# Shaping a minibinder for a Bosea 2'-5' RNA ligase

The target was a 2'-5' RNA ligase from an unclassified Bosea, possibly just one domain of it: MNARLRASNRLRGPDKYHVTLRGIAVPDGSFGQSIAMARTVADAIRRTSFAVMFDQAASFGKPPKYAFSLTTRADLPAANSLSATLLDDLRHAGLKVDGSSFQPHVTLFYDRRRREPIDLPELRWQVRAFVLIESIDNRKYVILGSWPLG

Our starting point was this 73-residue minibinder: PPRPPSPEEQARILSGGGAAALPYRVPKAELVRAGLVDPDDPPDDDAPDDFDADAPGFLAPPPYPSRVRVRPR

Computed backbone of the complex, before any changes:
Amino acid sequence: MNARLRASNRLRGPDKYHVTLRGIAVPDGSFGQSIAMARTVADAIRRTSFAVMFDQAASFGKPPKYAFSLTTRADLPAANSLSATLLDDLRHAGLKVDGSSFQPHVTLFYDRRRREPIDLPELRWQVRAFVLIESIDNRKYVILGSWPLG
Amino acid sequence: PPRPPSPEEQARILSGGGAAALPYRVPKAELVRAGLVDPDDPPDDDAPDDFDADAPGFLAPPPYPSRVRVRPR
């Protein structure tokens, strides 16, 4: 029996779960400079640690690749504030950062179809650091820096 | 203190979900009951990232799970 005939979705590897705070667009040939600028911005950030909480899963994105993700209707003001600070400070440093609205989420799997939201038991944790990563070949994260929160 | 993490430290930070440790044990049973995932499927290590291809970004990882042991050095 082939299990693929029953469900089309596979959970991401557990080492991939995270909340994306901000992505950075890097011009060709400027990766090292862009990373150095991003690290300098992050070095100046001072924030207390904060909780995130997720109690729903819903589809994010656009066809043909929806990210079915943990999310919440609750306000997460500390996560929102850190994301906004990163946006503003990275742009002031000269980096290209997508300024679309931030909604905290943790991607569970990708799907060709949008799915109806479902309620889930609360998943909650304390964010004690934020990290700068590089995504290699859309598959592997390499940590370029890590910053503790107070 | 911005220092590059060691390979073991990086594995710990990135694997903060630590093979479904409790804080990162996603609600798989609920997803299976909803018909969204198969309980027997292995994780999808080939799934694309939620960043644009090869772009860097800032993220908030989950806490390091206490049950995962990374061999030192």

The target site included strands around V19–I24, E122–V127 and A129–S135, nearby helices, and an arginine-rich loop near the N-terminus. Nobody measured binding here; every structure and effect came from computational prediction.

Each candidate carried binder substitutions made in the parent sequence, meaning the best design up to that point. At the outset, the model could not place the binder reliably.

## 1. K28V

The K28V variant was predicted to bind about as well as the parent sequence. It traded a positive charge in the second helix for a small hydrophobic group, but the binder still had no dependable position. We kept the parent.

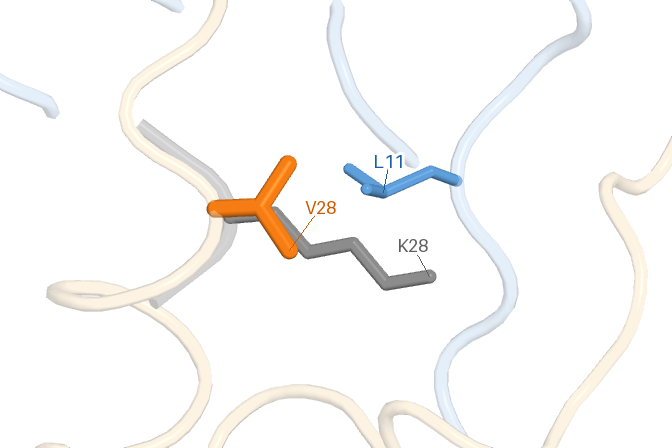
K28V near target L11, with the old side chain gray, the new one orange and target residues blue. These views use one predicted model apiece and draw its polar contacts as dashes; the discussion ignores those that don't recur across predictions.

## 2. L14I + S15D + D49Q

Computationally, the binder carrying L14I + S15D + D49Q bound comparably to the parent sequence. In its first helix, I14 touched target I143 and D15 found no lasting partner. Loop residue Q49 hydrogen-bonded to target Y110, R139 and Y141. These contacts brought no clear advantage, so the parent stayed.

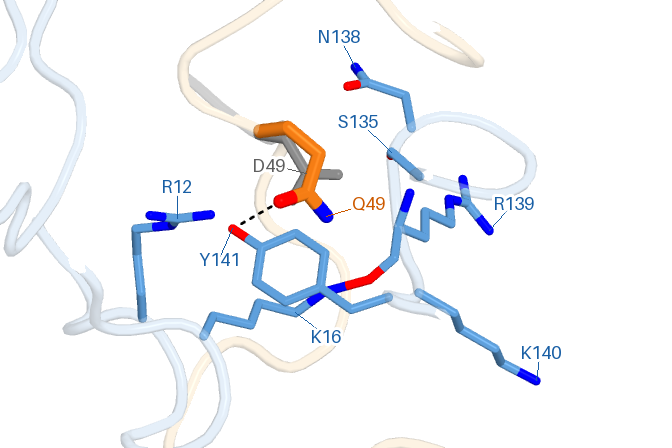
D49Q with target S135, N138, R139 and Y141.

## 3. P61L + P62A + P63F

With P61L + P62A + P63F, the complex was likely far tighter than with the parent sequence, and this candidate became the new parent. Why? Proline lacks the backbone NH that strand pairing needs. With the prolines replaced, this first binder strand made backbone hydrogen bonds: L61 to target L21 and R22, A62 to V131, and F63 to V19.

The side chains also met hydrophobic partners. Binder L61 nestled against target L86, L90, F130 and L132, and F63 against V19, L21, F50, V52, W125 and V127. Pairing and burial probably worked together, though no substitution was tested alone.

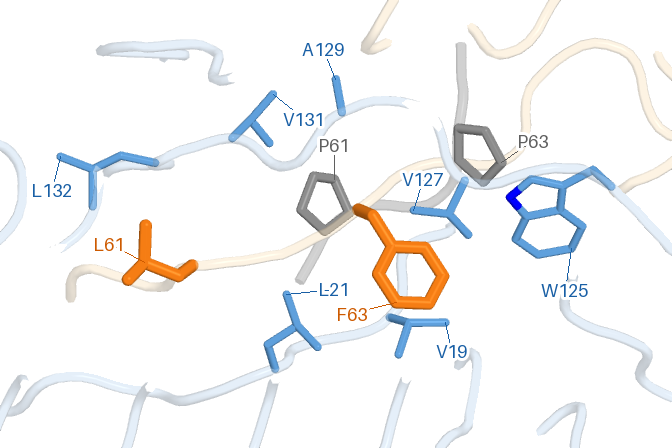
P61L and P63F with target V19, L21, W125 and L132, the old binder overlaid on the new pose.

## 4. L36Q + V68S

Set against the parent sequence, L36Q + V68S was a weaker predicted binder. In the binder's loops, L36 had rested against target F68, F109 and R115, and V68 against L123 and W125. Their polar replacements only grazed the target and the binder moved, suggesting that hydrophobic contact mattered at one or both positions.

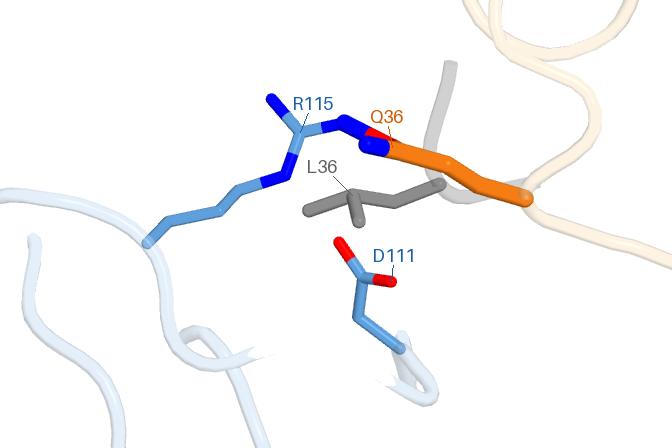
L36Q with target D111 and R115, the old binder overlaid on the new pose.

## 5. L14M + F63Y

In the model, L14M + F63Y bound much less favorably than the parent sequence. Binder M14 kept leucine's contacts with target D15 and I143 and added Y141. But in a shifted complex, Y63 lost the backbone bond to target V19 and retained only W125 from the pocket. Plausibly, that greasy pocket could not accommodate a hydroxyl.

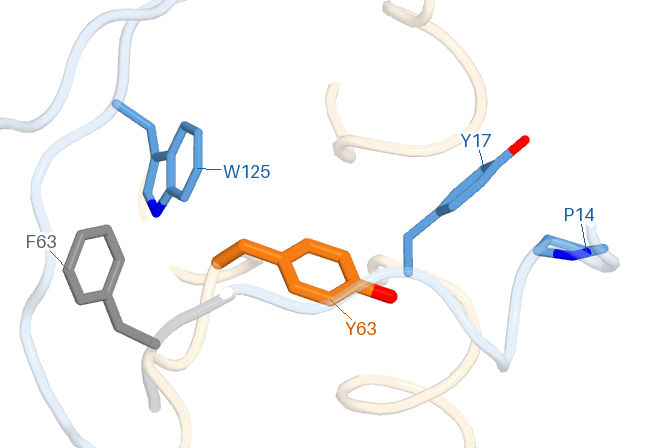
F63Y with target P14, Y17 and W125, the old binder overlaid on the new pose.

## 6. L31A + D45E

The L31A + D45E complex was likely looser than that of the parent sequence. Shortening binder L31, in the second helix, removed its contacts with target F68, L108 and F109. Loop residue E45 no longer sat near the like-charged target D15, but the binder was displaced, and any relief apparently fell short.

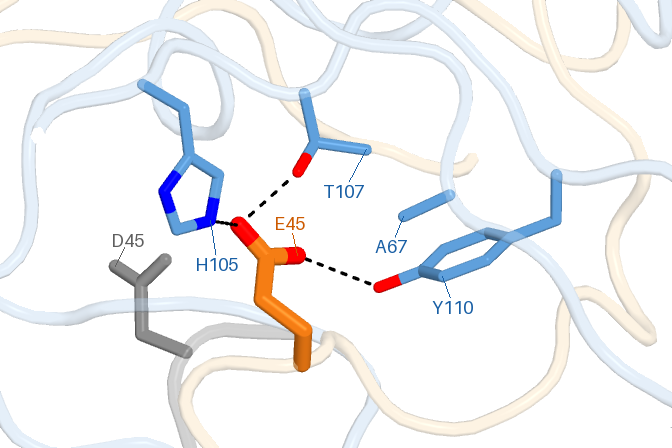
D45E with target T107 and Y110, the old binder overlaid on the new pose.

## 7. Y24K + A60R + R69H

The Y24K + A60R + R69H variant was predicted to be a weaker binder than the parent sequence. Binder R60 and H69 preserved their backbone bonds to target I133 and R124. However, helical Y24 had lain against target L11, P14 and Y17, whereas lysine merely brushed N2 and L11. Losing that broad aromatic face may have been costly.

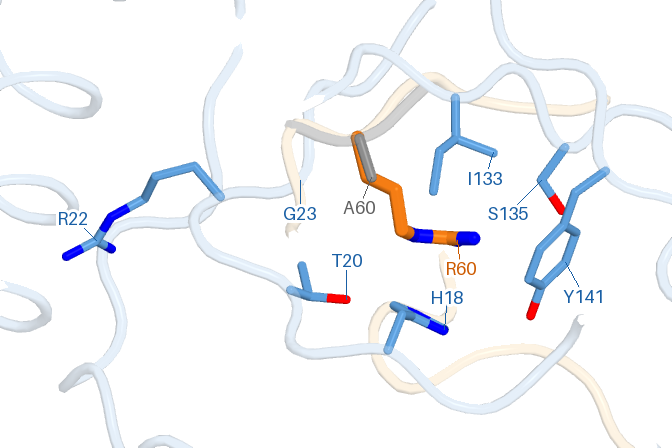
A60R with target T20 and I133.

## 8. L59F + R71N + P72E

Computationally, L59F + R71N + P72E bound far less favorably than the parent sequence. Binder F59 kept its backbone bond to target I24 and much of leucine's hydrophobic neighborhood. In the second strand, N71 lost arginine's backbone pairing and salt bridge with target E122, while E72 gave up a faint touch on P121. Releasing that strand may explain part of the drop.

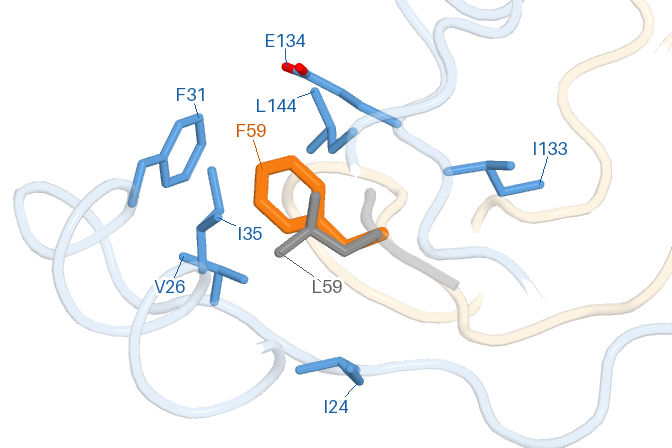
L59F with target I24, V26, F31, I35 and L144.

## 9. E30D + D41H

With E30D + D41H, the complex was likely looser than with the parent sequence. The shorter helical D30 no longer reached target L120 and P121. In the loop, H41 gave up aspartate's salt bridge to target R6 and made a backbone bond to R115 as the binder repositioned. Lost reach or lost charge could be responsible.

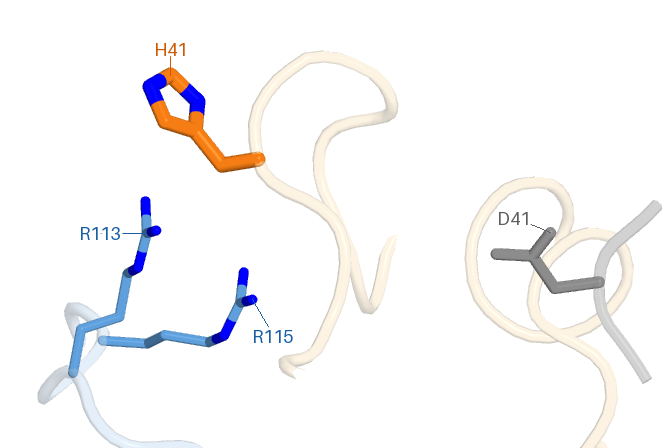
D41H with target R113 and R115, the old binder overlaid on the new pose.

## 10. D38N + F58Y

D38N + F58Y was a stronger predicted binder than the parent sequence, and replaced it. Binder D38 had only skimmed the target's N-terminal loop; N38 settled against R6 and A7 and hydrogen-bonded to the A7 backbone, perhaps because an amide can donate as well as accept. Binder Y58 kept its strand pairing with target S135 and now touched G23 and I24. Either substitution could have contributed.

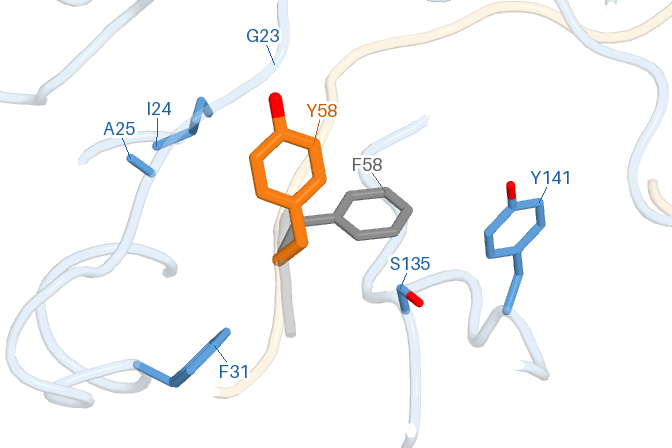
F58Y with target G23, I24, S135 and Y141.

## 11. L61N + R71L

In the model, L61N + R71L bound much less favorably than the parent sequence. Binder N61 lost leucine's backbone pairing and hydrophobic pocket, L71 lost hold of target E122, and the binder shifted. Each substitution seemed mismatched: a polar group for a greasy pocket, and a greasy group for an acidic partner.

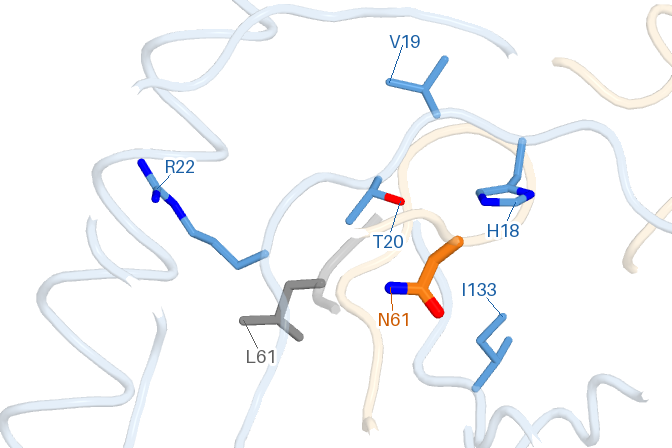
L61N with target V19, T20 and R22, the old binder overlaid on the new pose.

## 12. K28R + P43A + P48D

The K28R + P43A + P48D complex was likely looser than that of the parent sequence. Binder R28 still touched target L11, and D48 gained a salt bridge to R12 and hydrogen bonds to S135 and Y141. But binder A43 lost contact with target P14, and N38 let go of A7. Removing prolines may have made the binder's loop too flexible.

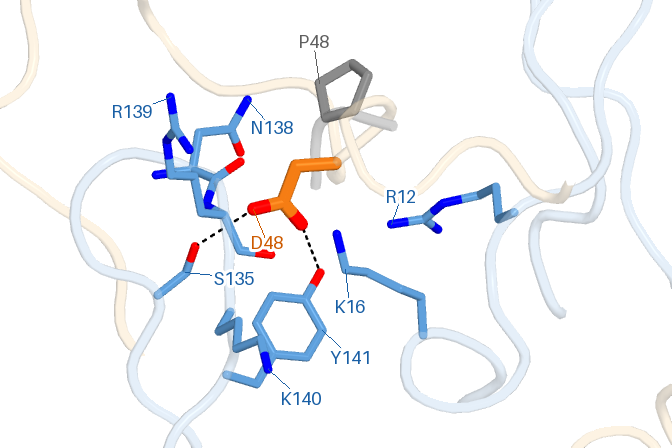
P48D with target R12, S135, N138 and Y141.

## 13. L14R

The L14R variant was predicted to be a stronger binder than the parent sequence, and became the parent. In the first helix, leucine had touched target I143. Arginine instead lay against target D15 and hydrogen-bonded to the Y141 backbone. A long, positive hydrogen-bond donor probably suited this spot, although no salt bridge to D15 appeared.

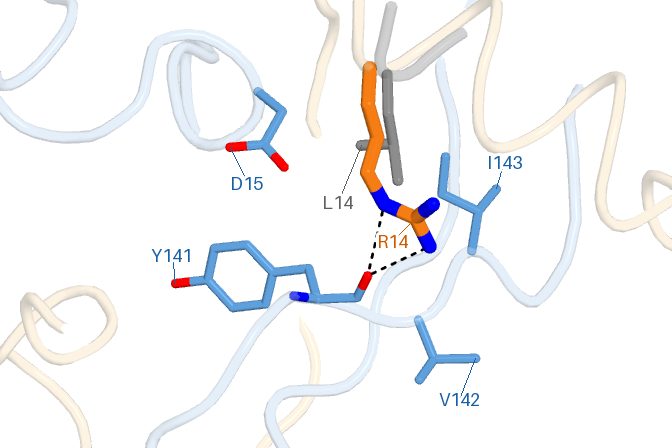
L14R with target D15, Y141 and I143.

## 14. A62S + S66L

Computationally, A62S + S66L bound far less favorably than the parent sequence. Binder S62 kept the backbone bond to target V131, and loop residue L66, like serine, scarcely met W125. Farther away, binder Y24 and V26 lost contacts. The local changes did not explain so large a drop.

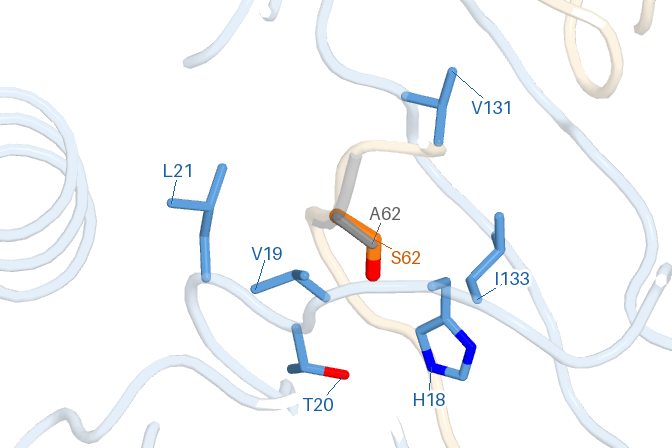
A62S with target H18 and V131.

## 15. L22Q + Y64G + R73L

With L22Q + Y64G + R73L, the complex was likely much looser than with the parent sequence. Binder L22 had made little contact, but Y64, just past the first strand, had covered target H18, V131 and I143, and terminal R73 had lain along D119–P121. Glycine kept only glancing contacts and L73 had no stable ones, so both losses probably mattered.

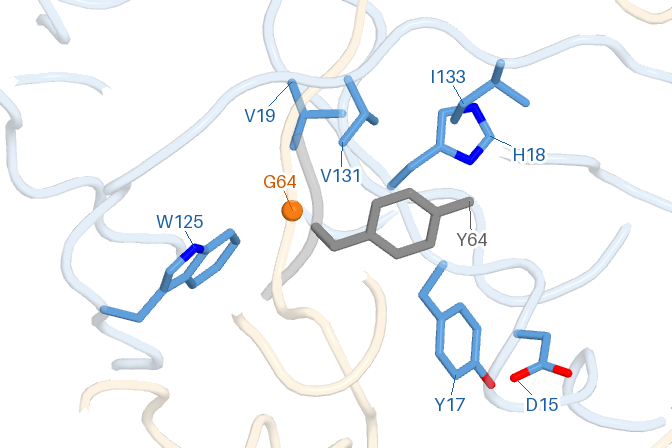
Y64G with target H18, W125 and V131.

## 16. P23I + L31A + A60Y

P23I + L31A + A60Y was a far weaker predicted binder than the parent sequence. Binder I23 met target Y17 more fully, and Y60 reached T20, G23 and S135 while staying paired with I133. But A31 lost target F68, and binder P27 lost L70 and L120. The second helix may have been poorly seated.

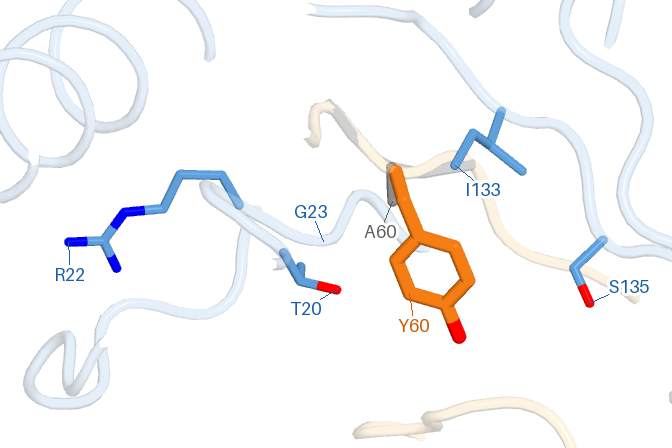
A60Y with target T20, G23, I133 and S135.

## 17. S66P

In the model, S66P bound much less favorably than the parent sequence. Proline actually made more contact than serine, touching target L123 and W125, yet binder Y24 lost L11 and P14. Since leucine here also accompanied a large drop, serine may have supported the loop's shape, though the contacts did not establish that.

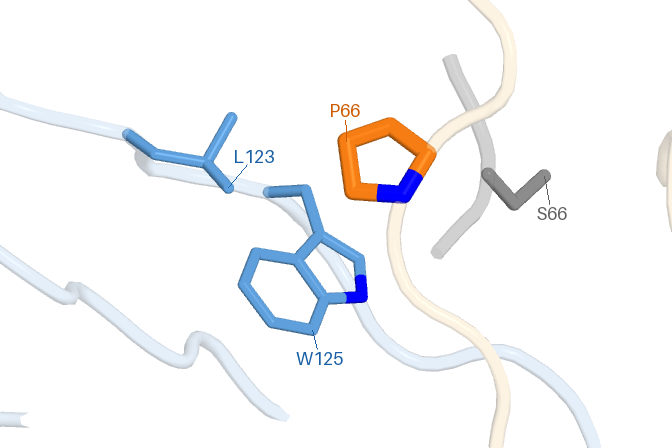
S66P with target L123 and W125.

## What this target wants from a binder

The best design, candidate 13, carried L14R + D38N + F58Y + P61L + P62A + P63F, with a confident interface and far better predicted binding than the start: PPRPPSPEEQARIRSGGGAAALPYRVPKAELVRAGLVNPDDPPDDDAPDDFDADAPGYLALAFYPSRVRVRPR

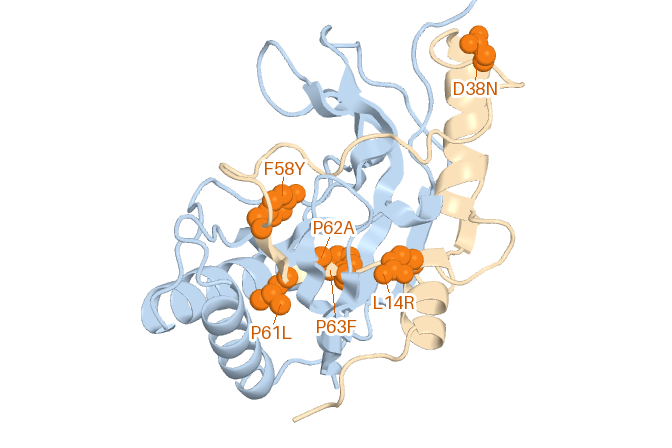
The final complex, with the target pale blue, the binder pale orange and side chains that differ from the start as orange spheres.

Above all, the predictions favored a proline-free binder strand at 58–63, paired with target V19–I24 and V131–S135, with leucine at 61 and phenylalanine at 63 in hydrophobic pockets. Around it, they favored aromatic Y24 and Y64 and hydrophobic L31, L36, L59 and V68. Polar binder residues served where they had partners: R14 at the target Y141 backbone, N38 at A7, D41 at R6 and R71 at E122.

The predictions argued against polar groups at binder 61 or 63, trimming the hydrophobic anchors, and leucine or proline at 66. Most of these lessons came from combined substitutions, so individual roles remained inferences.